# An antibody Fv against a bacterial DUF7669 domain

This site posed a mixed chemical problem: lysine and arginine side chains lay among hydrophobic residues and exposed backbone, across strands, loops and part of a helix. A binder had to cover the nonpolar surface without leaving buried charges or polar groups unpaired.

The target was a bacterial DUF7669 domain-containing protein: MGAKEEVLAAAKIVIKSRGINEFAVGEVIQYMQKNKTKYKEPTIRSQIVSRCCVNSPKHHDDQYKYFKRIRKNTYKILEF

The starting antibody Fv was: VH: QVQLVQSGAEVKKPGASVKVSCKASGYTFTSAEMHWVRQAPGQGLEWMGEINPSKGFTNYNEKFKSRVTMTRDTSTSTVYMELSSLRSEDTAVYYCARLRVETGFDLWGQGTTVTVSS VL: DIQMTQSPSSLSASVGDRVTITCRASQGIRDFLAWYQQKPGKAPKLLIYSASKLYTGVPSRFSGSGSGTDFTFTISSLQPEDIATYYCQQDFLLPFTFGQGTKLEIK

Here is the predicted structure of the unmutated complex.
Amino acid sequence: MGAKEEVLAAAKIVIKSRGINEFAVGEVIQYMQKNKTKYKEPTIRSQIVSRCCVNSPKHHDDQYKYFKRIRKNTYKILEF
Amino acid sequence: QVQLVQSGAEVKKPGASVKVSCKASGYTFTSAEMHWVRQAPGQGLEWMGEINPSKGFTNYNEKFKSRVTMTRDTSTSTVYMELSSLRSEDTAVYYCARLRVETGFDLWGQGTTVTVSS
Amino acid sequence: DIQMTQSPSSLSASVGDRVTITCRASQGIRDFLAWYQQKPGKAPKLLIYSASKLYTGVPSRFSGSGSGTDFTFTISSLQPEDIATYYCQQDFLLPFTFGQGTKLEIK
């Protein structure tokens, strides 16, 4: 499972108990670290805020449509 | 036919609640977000919130957060929007609208008129 | 919240005219901008998404351009059936917000 897939799965778990589709980047990082991910924090952060985020500050041609930033440090899941 | 069909017009008194339904047909119900947008008489459009029909997760406009509840029933391909503690300024046409990641609101319900009067 | 300001609020034009409506966002929204047409008593209808992409089935006389904060909607040759109110809408951040609308009339 690659970084983008692991990040998406973690985000789904993080929001599961709330009923509200939003998460902070640190919550996903914390969950993945607690579960002994092989990926470093900067890699996880970059996946969430950039490579997998449709409205990232920088456009990426190979962008994955997993997340959208909805407010400062707050993201929602697009793909369930 | 790809369509969203909403429940009929409602007349309510201040303080009451209203629940509007929106039934989807002709596409995979769980493949797109469902949003609610209202329009007061003679006025523009106001986004109220969204629901993910697959899992039922929501995001609400802070303006309505304390009074709005959105739910869905996957077995009937229907979403619901309930607005409580109604006020006269809630008089509006309420629309459900489908949002797909790659496009804007490309499918709208016919609208449901809610009139709040004493 | 991101405010969307349309200009003008109303517009009169003759059949065959080029019509231009502008929309300004209170902060950068890249190309996360859509245009809708609404006729009296009807739901809005999507015309343009992603600032410049024409929605399927929409006549080619409709177009959009811009990115960042300044956006333009154009009807290249106005037709009688284009009488409506036009709205821009940002889908960059929540809450989604609409411009106040531009009412288009025939002279």

All structures and binding changes here were computed, not observed. Binder residues are marked HC (heavy chain) or LC (light chain), unmarked residues belong to the target, and numbering runs sequentially along each chain. Each candidate was made from the incumbent, the best design so far, and compared with it.

## 1. LC L94F

LC L94, in CDR-L3, lay against I70 and shared a backbone hydrogen bond with it. Per the model, binding after L94F moved neither up nor down appreciably. Phenylalanine kept those contacts and also reached K76, but the starting design remained the incumbent.

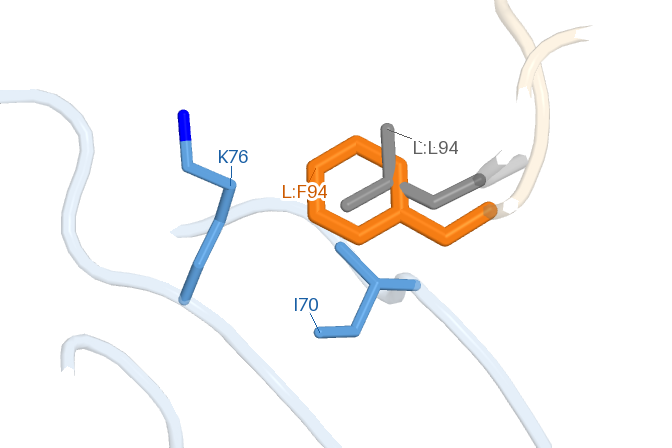
LC L94F near I70 and K76, with the old side chain gray, the new one orange and target residues blue. These views use one predicted model apiece and draw its polar contacts as dashes; the text goes by what most predictions agree on, which may be fewer bonds.

## 2. HC E33Q/F57S

HC E33, in CDR-H1, formed a salt bridge with K76, while HC F57, in CDR-H2, nestled among I15, K16, G19, I20, N21 and F80. Predicted affinity following E33Q/F57S decreased sharply, and the complex could not be modelled reliably. Losing the charge, the broad aromatic contact or both could have been responsible.

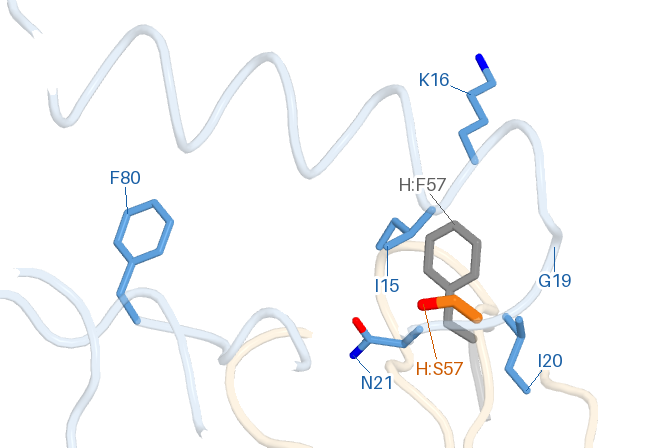
HC F57S with I15, K16, G19, I20, N21 and F80.

## 3. HC K55F

HC K55, in CDR-H2, rested against F80. In silico, K55F lowered affinity for the target. The new ring still touched F80, so the contacts did not explain the loss.

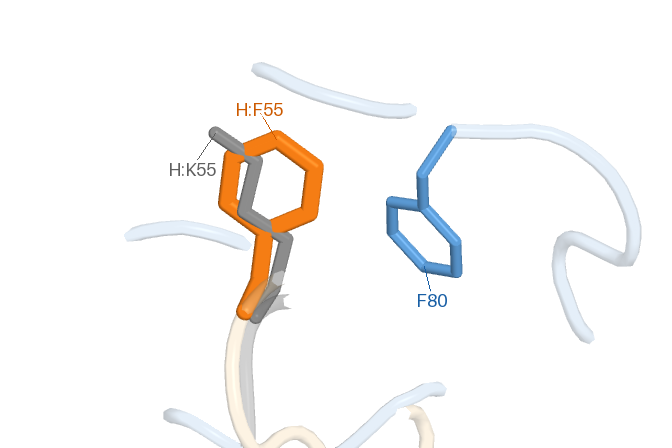
HC K55F beside F80.

## 4. HC N52D and LC L93N

HC N52, in CDR-H2, touched F80, and LC L93, in CDR-L3, lay along R69 and I70. The N52D/L93N variant was predicted to bind far less tightly than the incumbent. Its placement was uncertain. A new charge beside an aromatic ring and an amide replacing leucine could each have been costly to bury, but their effects were not separated.

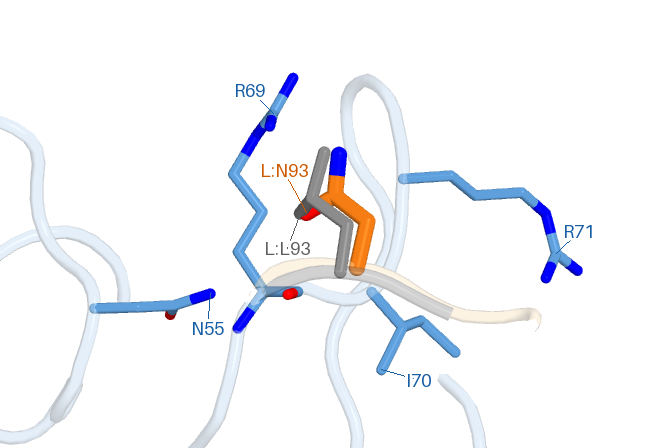
LC L93N with N55, R69, I70 and R71.

## 5. LC R30H

LC R30, in CDR-L1, hydrogen-bonded to the backbone of V54 and S56. Modelled binding after R30H moved steeply downward, leaving no dependable binding geometry. The short, rigid imidazole may have fitted this loop less well than a long, flexible side chain.

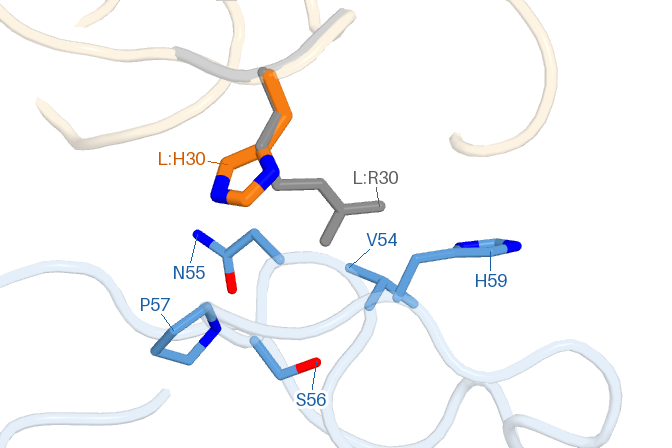
LC R30H, laid onto the earlier design's pose, with V54, N55, S56, P57 and H59.

## 6. LC L93P

LC L93 contacted R69 and I70, next to the backbone pairing of LC L94 with I70. Computed affinity following L93P decreased greatly, and the model could not place the binder with confidence. Proline restricts the backbone and offers less reach than leucine, so it may have disturbed both the loop and its packing.

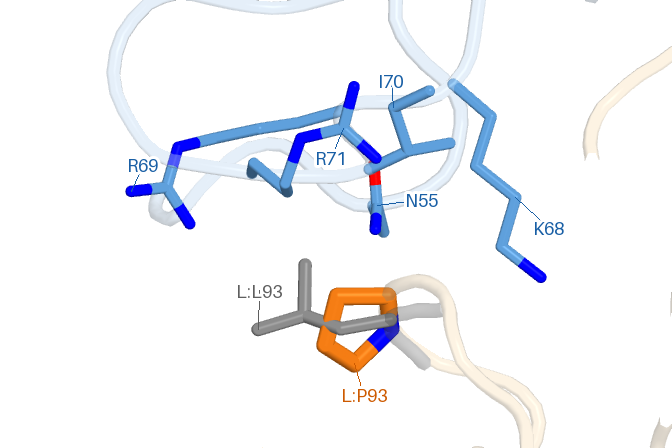
LC L93P with N55, K68, R69, I70 and R71.

## 7. HC E33K

HC E33 shared K76 with HC E50, each forming a salt bridge to it. In silico, E33K cut affinity severely. No trustworthy complex emerged, probably because attraction to K76 had become repulsion. This agreed with candidate 2, which also lacked the acid.

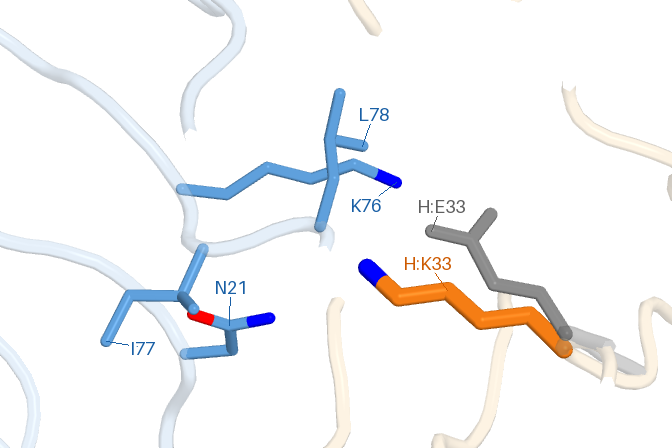
HC E33K, laid onto the earlier design's pose, with N21, K76, I77 and L78.

## 8. LC D91S

LC D91, in CDR-L3, hydrogen-bonded to K68 through its own backbone. The D91S variant was expected to bind less tightly than the incumbent. That bond survived, but HC F57 lost K16, and HC T58 lost its backbone bonds to G19 and N21. Removing an acid near K68 may have shifted how the whole Fv sat.

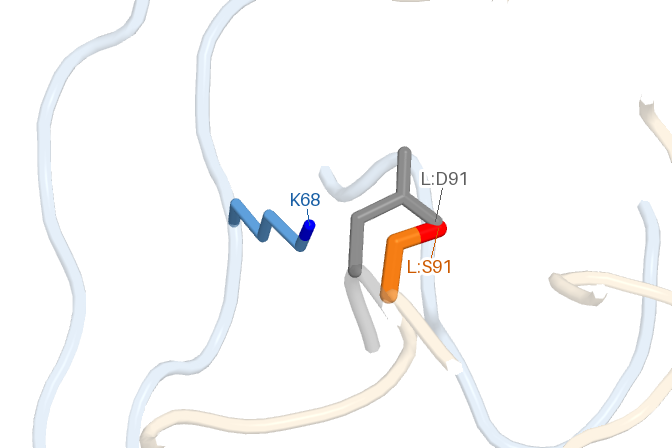
LC D91S beside K68.

## 9. LC F32L

LC F32, in CDR-L1, leaned against N55. Per the model, binding after F32L moved downward. Leucine still met N55 and LC F96 gained contact with K68, but the HC T58 bond to G19 disappeared. A flat ring perhaps supported this surface better than a smaller, branched chain.

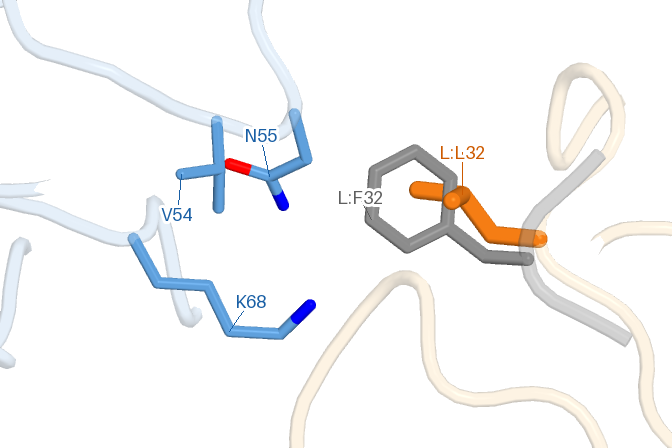
LC F32L with V54, N55 and K68.

## 10. HC T58V/V101K

HC T58, in CDR-H2, made backbone hydrogen bonds with G19 and N21, while HC V101, in CDR-H3, only grazed K65. Predicted affinity following T58V/V101K increased, and this candidate became the incumbent.

HC V58 kept the same backbone bonds. HC K101 formed a salt bridge with E79, lay against L78 and hydrogen-bonded to the K65 backbone. Lysine's long hydrocarbon stem and charged tip plausibly suited this patch, although neither mutation was tested alone.

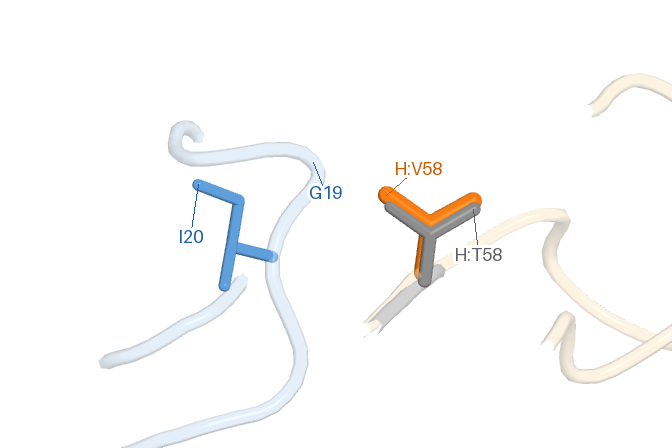
HC T58V with G19 and I20.

## 11. HC V58T/E102S

HC V58 bonded to the backbone of G19 and N21, and HC E102, in CDR-H3, lay against K65 and formed a salt bridge with it. In silico, V58T/E102S lowered affinity. HC S102 made no lasting contact, and HC T58 bonded only to N21. The missing charge pair was a likely cause, but the reversion may have contributed.

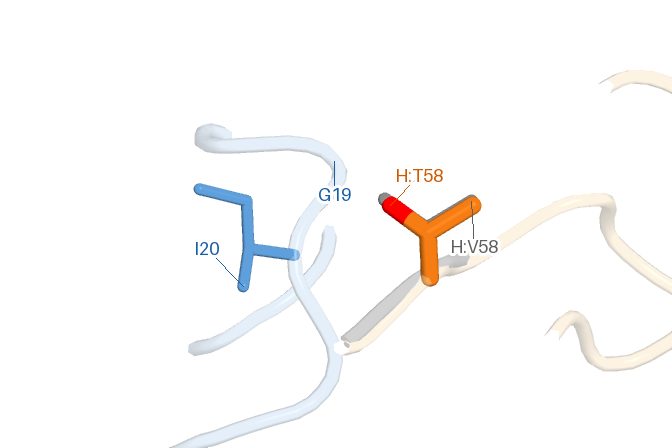
HC V58T with G19 and I20.

## 12. LC L94F

LC L94 still touched I70 and paired with its backbone, now in a design carrying HC T58V/V101K. The L94F variant was predicted to bind more tightly than the incumbent, and replaced it. The ring kept I70 and added K76, just as in candidate 1, so the contacts did not explain the different outcome. Its value may have depended on the HC mutations.

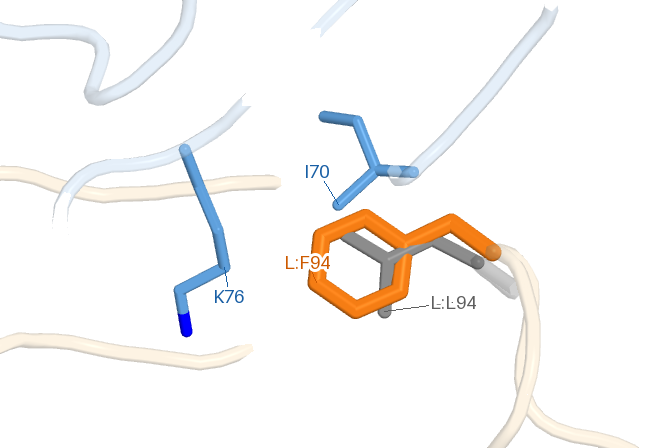
LC L94F with I70 and K76.

## 13. LC R30M

In the incumbent, LC R30 hydrogen-bonded to the S56 backbone. Modelled binding after R30M stayed about level, and arginine was retained. Methionine settled against N55 and S56, and LC F32 gained contact with K68. Together with R30H, this suggested that length and flexibility mattered more here than charge.

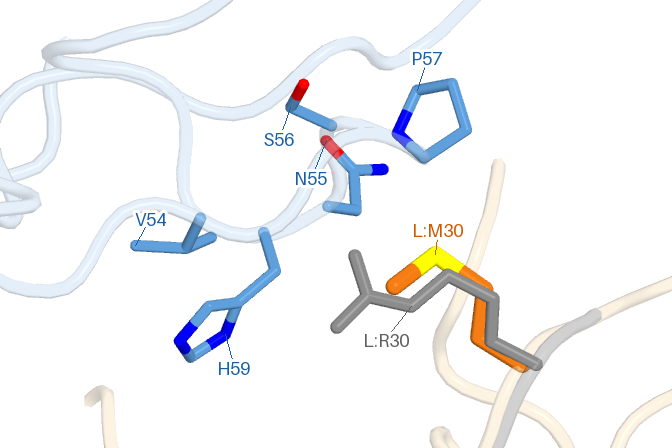
LC R30M with V54, N55, S56, P57 and H59.

## 14. LC F96Y

LC F96, in CDR-L3, had only marginal contact with K68. Computed affinity following F96Y increased, making this candidate the incumbent.

Tyrosine hydrogen-bonded to K68, which also gained a salt bridge with LC D91 and contact with LC F32. HC E50 added packing against K76, while LC F94 lost it. The added hydroxyl probably helped hold K68 between polar and aromatic partners.

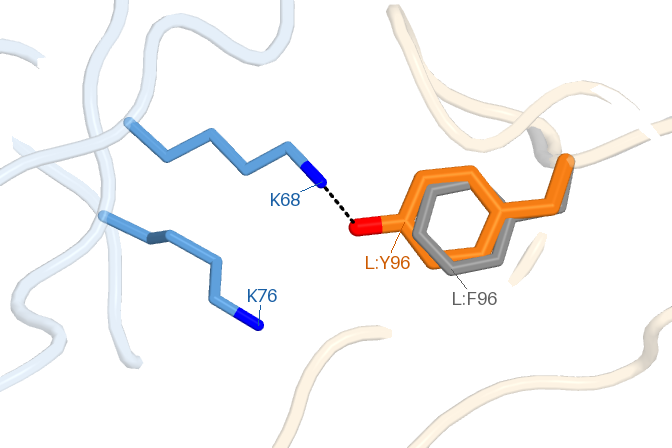
LC F96Y with K68 and K76.

## 15. LC L93W

LC L93 still lay along R69 and I70. In silico, L93W reduced affinity, and leucine stayed. Tryptophan kept both neighbours and extended to R71 and K72, so lost contacts did not account for the result. Given the asparagine and proline variants, leucine's size and shape may simply have fitted best.

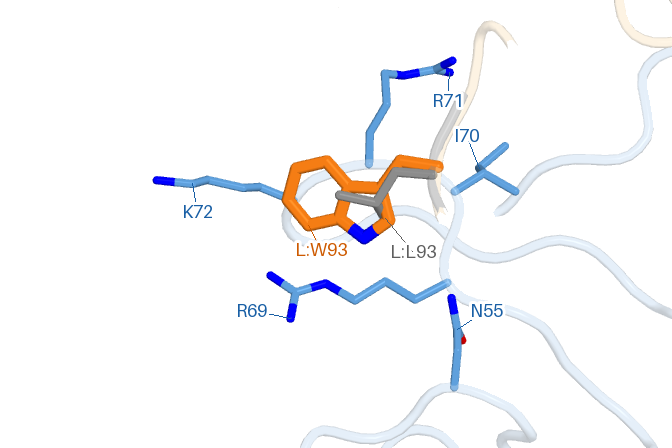
LC L93W with N55, R69, I70, R71 and K72.

## The final design

Candidate 14 was the best overall, carrying HC T58V/V101K and LC L94F/F96Y. It was predicted to bind far better than the starting design, with a confidently modelled interface.

Its sequence was: VH: QVQLVQSGAEVKKPGASVKVSCKASGYTFTSAEMHWVRQAPGQGLEWMGEINPSKGFVNYNEKFKSRVTMTRDTSTSTVYMELSSLRSEDTAVYYCARLRKETGFDLWGQGTTVTVSS VL: DIQMTQSPSSLSASVGDRVTITCRASQGIRDFLAWYQQKPGKAPKLLIYSASKLYTGVPSRFSGSGSGTDFTFTISSLQPEDIATYYCQQDFLFPYTFGQGTKLEIK

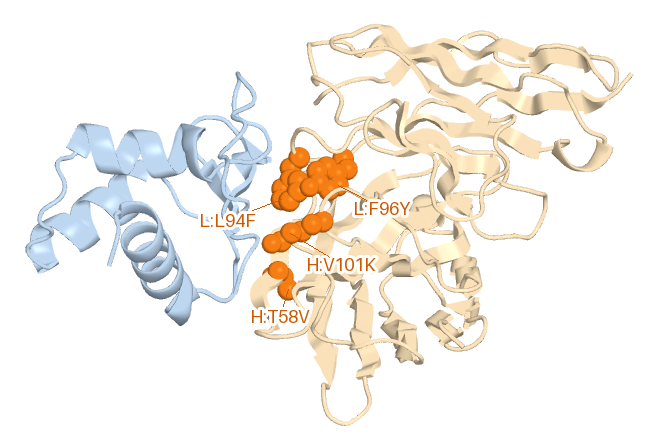
The final complex, with the target pale blue, the binder pale orange and side chains that differ from the start as orange spheres.

## What the target wanted from a binder

The predictions favored a partner for each interface charge: acids at HC 33 and 50 for K76, at HC 102 for K65 and at LC 91 for K68, and lysine at HC 101 for E79. K68 also favored the hydrogen-bonding ring of LC Y96.

Around these, the favored design placed aromatics at HC 57 against the I15–N21 stretch and F80, at LC 32 and 92 against N55, and at LC 94 against I70, though the last helped only after the HC mutations. Backbone bonds from HC 58 and LC 94 tied the loops to the target. LC 93 preferred leucine, and LC 30 accepted a long, flexible arginine or methionine.

The predictions argued against charge reversal at HC 33, histidine at LC 30, proline at LC 93 and trimming LC D91 or LC F32. They also disfavored large rings at HC 55 and LC 93, even where contacts were kept or added.